# Nanobody substitutions against a plant cyclin-domain protein

The target is a cyclin C-terminal domain-containing protein from Mesangiospermae.

Target sequence: MYMFIVRYLKAAMGNKELENMAFFYAELALVQYSMLVYYPSMTAAAAVYAARCSLGVNPLWSDILEYHTGLAEPQLLDCARRLMSLHSMAPESKQKAVYRKYSNPKLGAVALYSPDKKLLLV

Starting nanobody, numbered sequentially rather than by an antibody scheme: QVQLVESGGGLVQAEGSLRLSCLVSGDTFSEAVLGWYRQAPGKQREFVARIFPNGTILYADSVRGRFTISKDNSKKTLYLQMGSLQPEDTAVYYCRLIYYGNYWGQGTQVTVSS

Structure prediction before any mutation:
């Protein structure tokens, strides 16, 4: 999963905030048994997508990202929606290690952003 | 519906100071992540400063020590106090609100003359 995220962020010319946000979603997924239904490449692509949604990076999904991932935006929605749900529940989760890590200013405090409303309302 | 209106931009001499304001409509202000961004001619929009609901503040390295972000929840206003201004700070400055969605102001021009 890590190497897929690095590759996708390099392709999208992502900044440090986007990188931190994508890894926050990826680490949330790694501690959730229910996320094992997705291939690591799918979870990585969805993490990048969820990060772009939460940070308001347009386009949400580019031709470059579709080319490098092999995935169109509609194919990501189920996985990205689950990642966003994990984000929304993270402050009250019994497993707070990931939330605390990404609340640190050294990682941009990206966990403190609110989850993207559009992904949650489906 | 959330609307953001920046004000306080203008022309200022190098080493001068300026305070930007962003008035936010609606009732999400106190719970939102708030920030300032800027875009210089021919460059991409860049992060300047951000303040989180819990009081955490982040600055871009290029402005750390010179700029101060603050907010007033009762007035629903976000501030950027800019000191020691340099010509490189010349840009359109944008206010941003993040609360289950992303909202941007229209921007205010800051021009620093040498």

All structures and outcomes here are computed predictions, not laboratory measurements.

## 1. F52Y and Y100H

With F52Y in CDR2 and Y100H in CDR3, the variant ranks worse than the starting design. Both substitutions keep a ring while changing its hydrogen-bonding options. Neither design docks confidently, so contacts cannot explain the difference, and the starting design remains the parent.

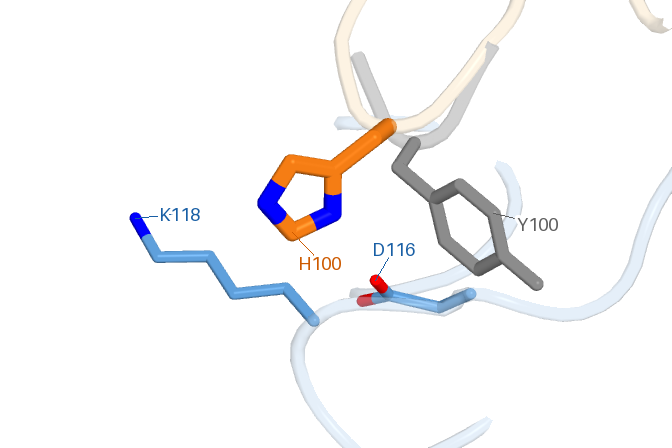
Y100H near target D116 and K118, with the old binder laid onto the new pose; close-ups show old side chains in gray, new ones in orange and target residues in blue. In every panel, a dashed line is a polar contact in that particular model; some don't hold up in repeat predictions, and the text doesn't count them.

## 2. Y100S

Y100S alone improves predicted binding. The nanobody now adopts a confident pose, with S100 hydrogen-bonded to the backbone of target K117. A small hydroxyl side chain probably fits close to the target's main chain where tyrosine is too bulky. This variant becomes the parent.

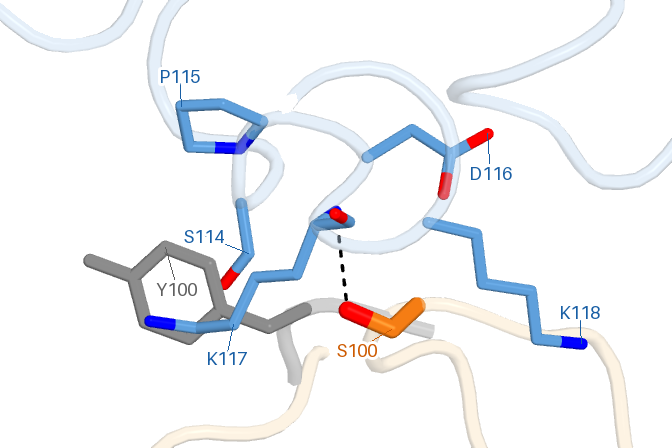
Y100S beside target residues S114 through K118.

## 3. R50I and S100K

R50I in CDR2 together with S100K greatly reduces predicted binding, and no reliable pose remains. In the parent, R50 forms a salt bridge with target E17 and a hydrogen bond to target Y113, neither of which isoleucine can supply. K100 also brings a long, positive side chain toward target K117 and K118. Either could be responsible.

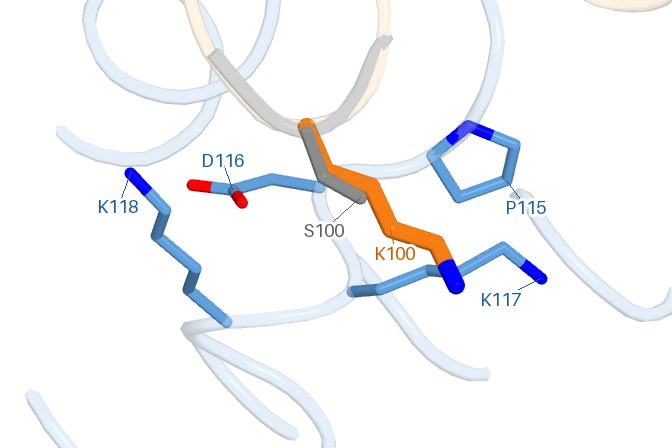
S100K near target P115 through K118, with the variant laid onto the parent's pose.

## 4. T28V

T28V in CDR1 leaves predicted binding essentially unchanged. Neither residue contacts the target consistently, which probably explains why exchanging a hydroxyl for a methyl matters so little. The parent keeps T28.

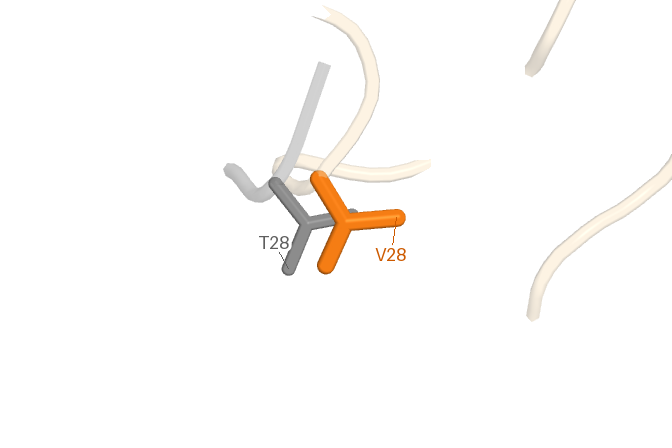
T28V, with no target residue close enough to be drawn.

## 5. R50K and L58F

The CDR2 pair R50K and L58F scores below the parent. K50 preserves the salt bridge to target E17 and the hydrogen bond to Y113. F58 rests against target P105 and G108, as leucine does, and also reaches A109. These contacts do not explain the decline, but they show that touching more of the target need not help. Neither substitution is kept.

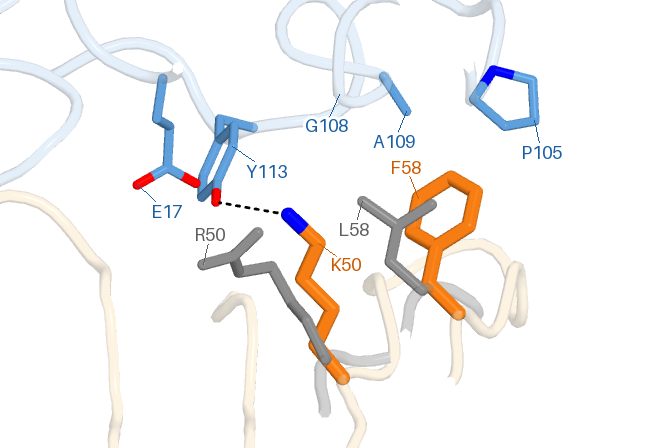
L58F and R50K with target E17, P105, G108, A109 and Y113.

## 6. R96L

R96L in CDR3 makes the modelled interaction much weaker. The parent's arginine only grazes target L55, yet with leucine the nanobody no longer docks confidently. So light a contact hardly accounts for this; arginine may contribute through its charge or by supporting the loop. R96 stays.

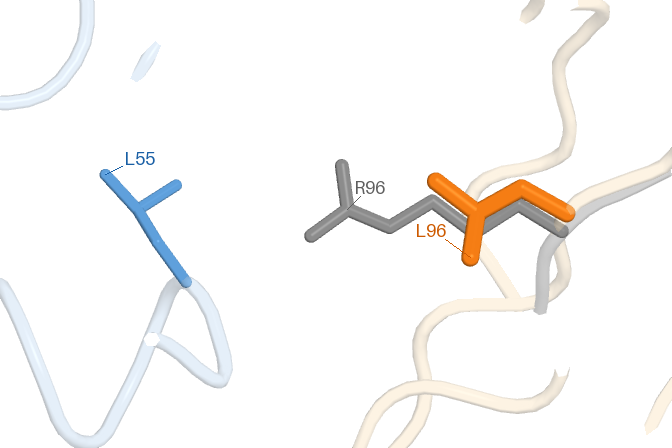
R96L beside target L55.

## 7. P53A and I98L

Combining P53A in CDR2 with I98L in CDR3 gives a variant that scores above the parent. A53 gives up proline's faint contact with target L112. L98 keeps isoleucine's packing against target Y113 and adds L55, perhaps because its branch lies farther from the backbone. Removing proline may also relax CDR2, so neither substitution can take sole credit. Both pass into the new parent.

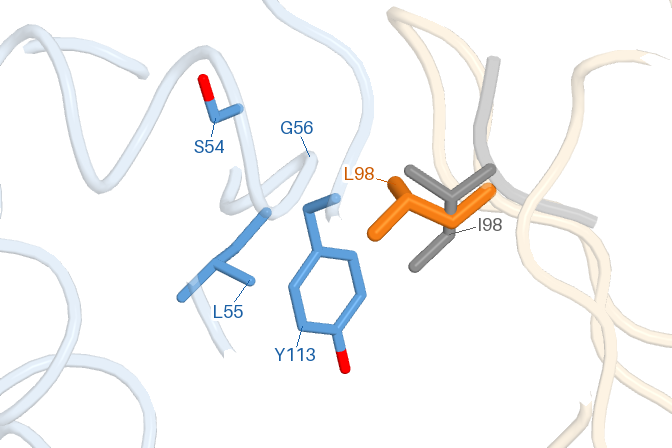
I98L with target S54, L55, G56 and Y113.

## 8. R96L in the new parent

Repeated in this background, R96L ranks worse than the parent. Arginine's light contacts with target L55 and Y113 disappear, and leucine makes no lasting replacement. The pose survives this time, and binder N102 gains hydrogen bonds to the backbone of target L55 and G56, but these evidently do not compensate. Arginine is retained, being preferred in both backgrounds.

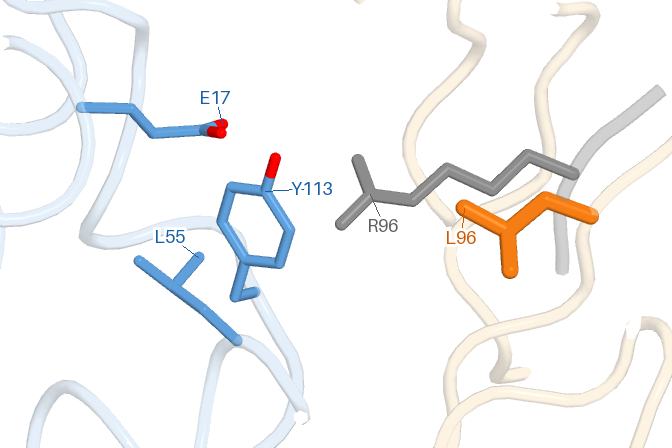
R96L with target E17, L55 and Y113.

## 9. F52R and S100T

The variant carrying F52R and S100T ranks far worse and has no dependable pose. The parent's F52 lies against target A109, L112 and Y113, a largely nonpolar patch that seems ill suited to arginine. S100 here hydrogen-bonds to target D116 and the K117 backbone and packs against K118. Threonine keeps the hydroxyl, but its methyl may crowd this site. The two effects cannot be separated.

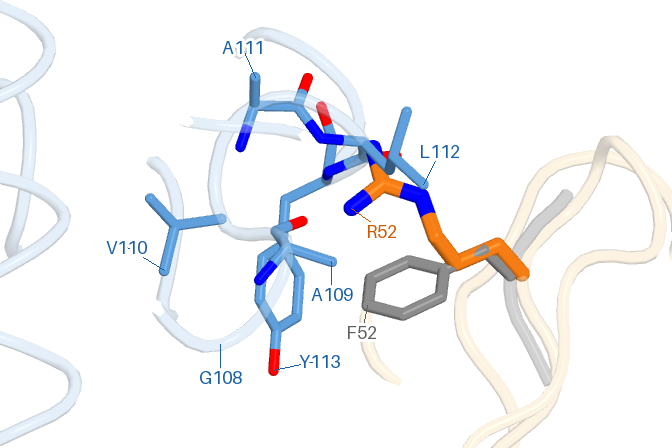
F52R near target G108 through Y113, with the variant laid onto the parent's pose.

## 10. V33I and L98N

With V33I in CDR1 and L98N, predicted binding falls sharply, and the pose becomes uncertain. In the parent, V33 and L98 both lean on target Y113, and L98 also meets L55. Isoleucine adds bulk beside that ring while asparagine replaces a nonpolar neighbor with an amide. This variant alone cannot show which matters, and the parent stands.

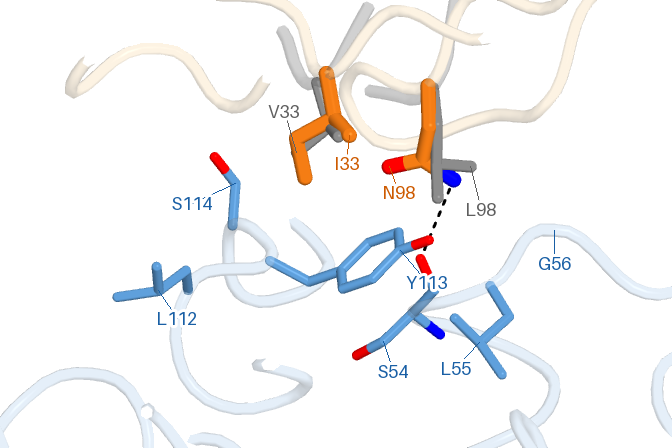
L98N and V33I with target S54 through G56 and L112 through S114.

## 11. L58N and S100Y

L58N paired with S100Y scores far below the parent, without a convincing pose. Asparagine is a less natural partner than leucine for target P105 and G108. The return to tyrosine at binder position 100 reverses the substitution that helped in variant 2, making it a likely contributor.

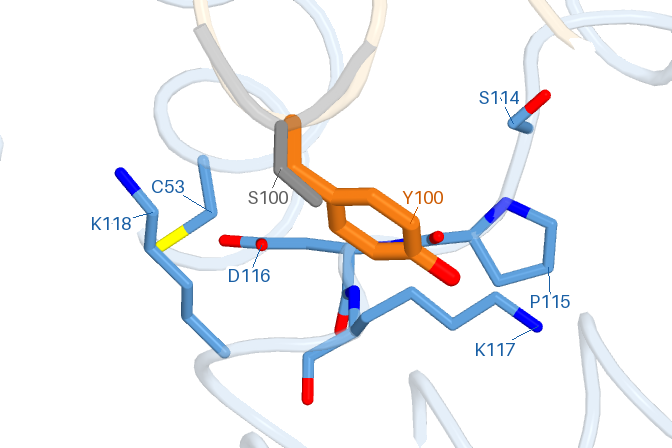
S100Y near target C53 and S114 through K118, with the variant laid onto the parent's pose.

## 12. L58F and L98P

When L58F accompanies L98P, the modelled interaction becomes much weaker and confident docking is lost. Proline lacks leucine's reach toward target L55 and Y113 and constrains the CDR3 backbone. Since F58 is compatible with a pose in variant 5, proline is the likelier cause, although it is not tested alone.

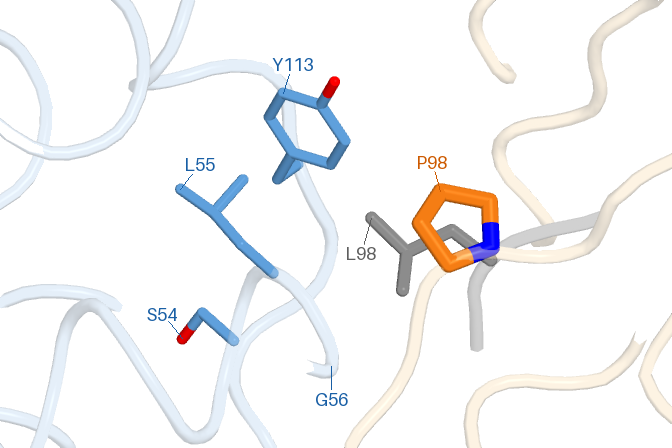
L98P with target S54, L55, G56 and Y113.

## 13. R50N and Y99D

R50N with Y99D in CDR3 reduces predicted binding. N50 still hydrogen-bonds to target Y113 but loses the salt bridge to E17, which pairs with binder R96 instead. D99 loses tyrosine's packing against target S114 and K117 and forms no stable salt bridge with that lysine. The new charge pair apparently cannot offset these losses, and the parent is retained.

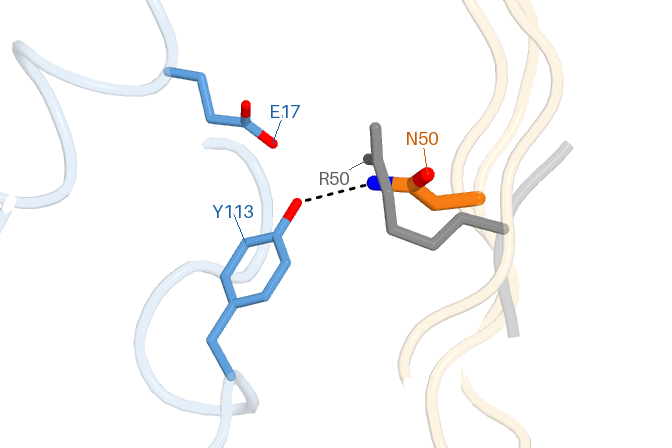
R50N with target E17 and Y113.

## 14. F52A and N102L

The variant with F52A and the CDR3 substitution N102L ranks far below the parent and cannot be placed reliably. Alanine removes the ring that covers target A109, L112 and Y113. Leucine replaces the amide lying against target G56, forfeiting the ability to form side-chain hydrogen bonds there. Both losses could contribute.

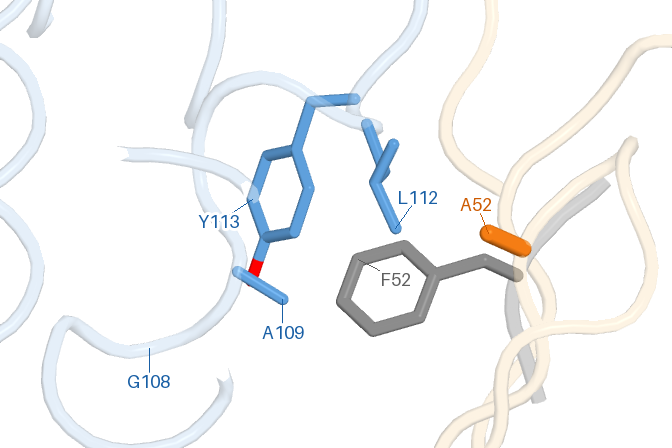
F52A with target G108, A109, L112 and Y113.

## 15. F52T and L98F

For F52T plus L98F, predicted binding is greatly reduced, again with no settled pose. Threonine offers much less nonpolar surface to the target patch around L112, while phenylalanine may be too large for the space by L55 and Y113. Moving the ring from one binder position to the other does not preserve the modelled interface.

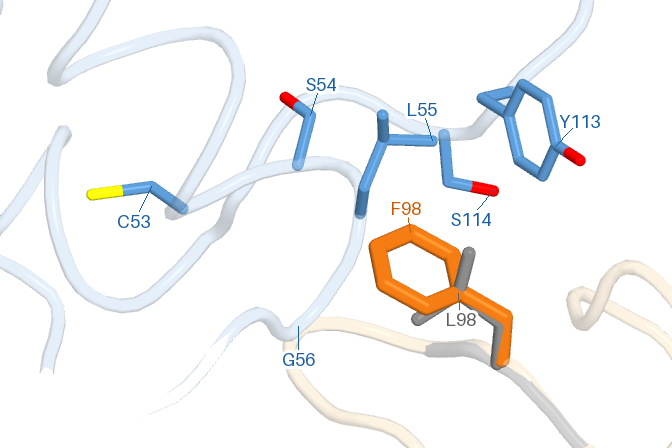
L98F near target C53 through G56, Y113 and S114, with the variant laid onto the parent's pose.

## 16. I57T and L98N

I57T in CDR2 together with L98N makes the modelled interaction much stronger. Binder position 57 has no persistent target contact before or after. N98 stays against target Y113 and trades packing on L55 for a hydrogen bond to the S54 backbone. Binder R96 gains a hydrogen bond to target Y113, and binder N102 bonds to the backbone of L55 and G56.

The amide plausibly organizes this polar network. Its presence here also points to V33I as the problem in variant 10, though a contribution from T57 cannot be excluded. This variant becomes the parent.

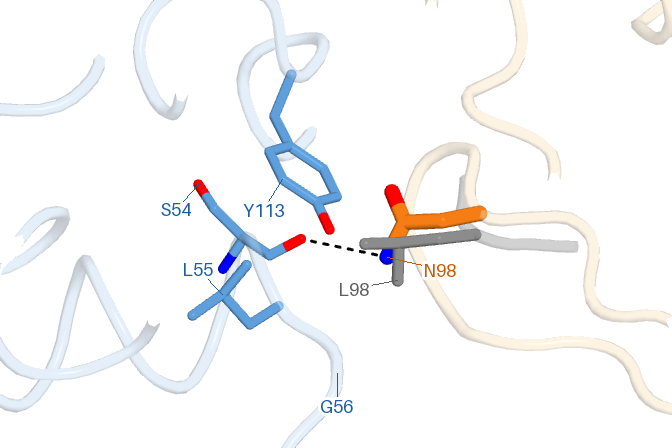
L98N with target S54, L55, G56 and Y113.

## 17. N98D and Y99F

N98D combined with Y99F scores far below the new parent. F99 packs against target S114 and K117 just as tyrosine does. D98 still touches Y113 but loses the bond to the S54 backbone, probably because aspartate cannot donate a hydrogen bond to a carbonyl. Hydrogen bonds from binder R96 to target Y113, the S100 backbone to K118, and N102 to L55 also vanish. This implicates N98D without isolating it, and neither substitution is kept.

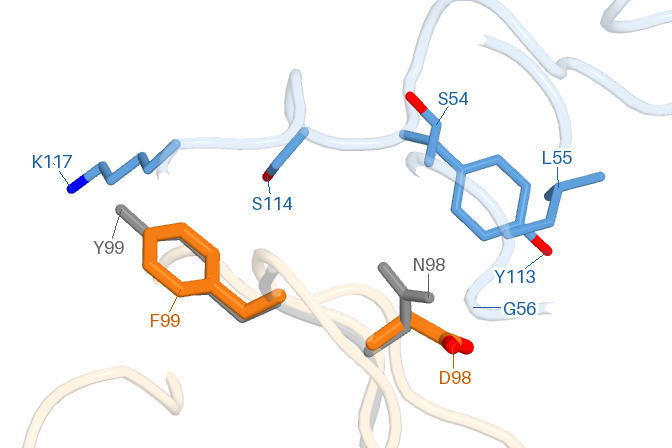
N98D and Y99F with target S54 through G56, Y113, S114 and K117.

## 18. N98S and G101A

The CDR3 pair N98S and G101A ranks far worse than the parent. S98 only brushes target S54 and Y113, apparently too short to reproduce asparagine's hydrogen bond. Binder position 101 stays free of steady contacts, though alanine may restrict the loop. Binder Y99 gains a hydrogen bond to target K117, but the S100 backbone loses its bond to K118. The parent stands.

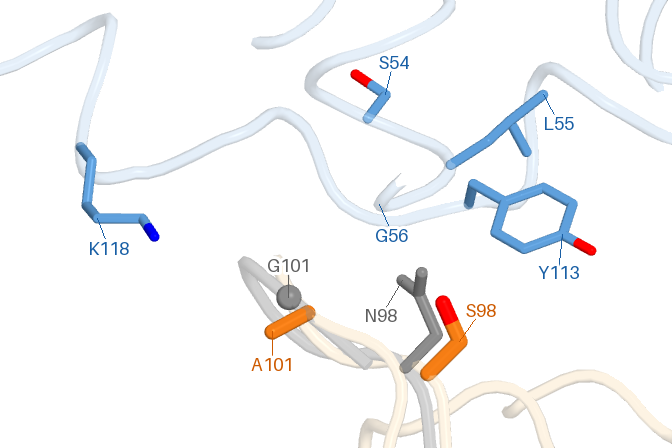
N98S and G101A with target S54 through G56, Y113 and K118.

## The best design and what the target favors

Variant 16 is the best overall. It carries P53A, I57T, I98N and Y100S relative to the start, ranks far above it and has a confident predicted interface.

Final sequence: QVQLVESGGGLVQAEGSLRLSCLVSGDTFSEAVLGWYRQAPGKQREFVARIFANGTTLYADSVRGRFTISKDNSKKTLYLQMGSLQPEDTAVYYCRLNYSGNYWGQGTQVTVSS

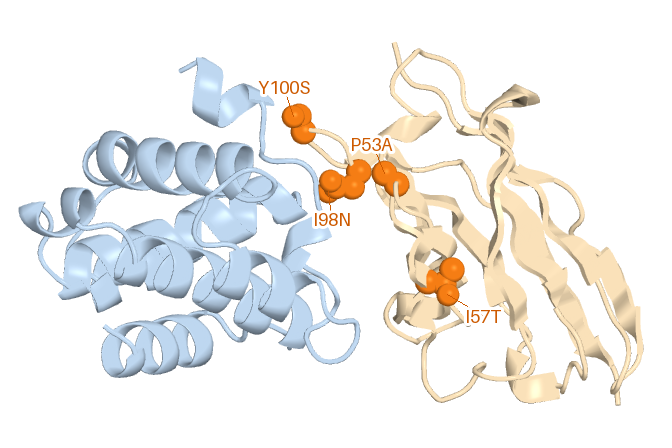
The final complex, with the target in pale blue, the binder in pale orange and side chains that differ from the start as orange spheres.

The predictions favor an interface centered on target Y113, with binder V33, F52 and N98 packed against it and R50 and R96 hydrogen-bonded to it. In CDR2, they favor arginine at 50 to pair with target E17, phenylalanine at 52 over A109 and L112, and leucine at 58 against P105 and G108. Binder T56 adds packing on target L112, and the binder's E31 backbone bonds to target S114.

In CDR3, the preferred side chains mostly bond to the target's backbone: asparagine at 98 to S54, arginine at 96 to L55, asparagine at 102 to L55 and G56, and a small serine at 100 to K117. Binder Y99 supplies an aromatic surface against target S114 and K117.

The clearest things to avoid, because they are tested alone, are leucine at binder position 96 and tyrosine at 100. Paired substitutions also argue, less directly, against replacing R50 or F52, enlarging V33 or S100, and placing aspartate, serine, proline or phenylalanine at 98.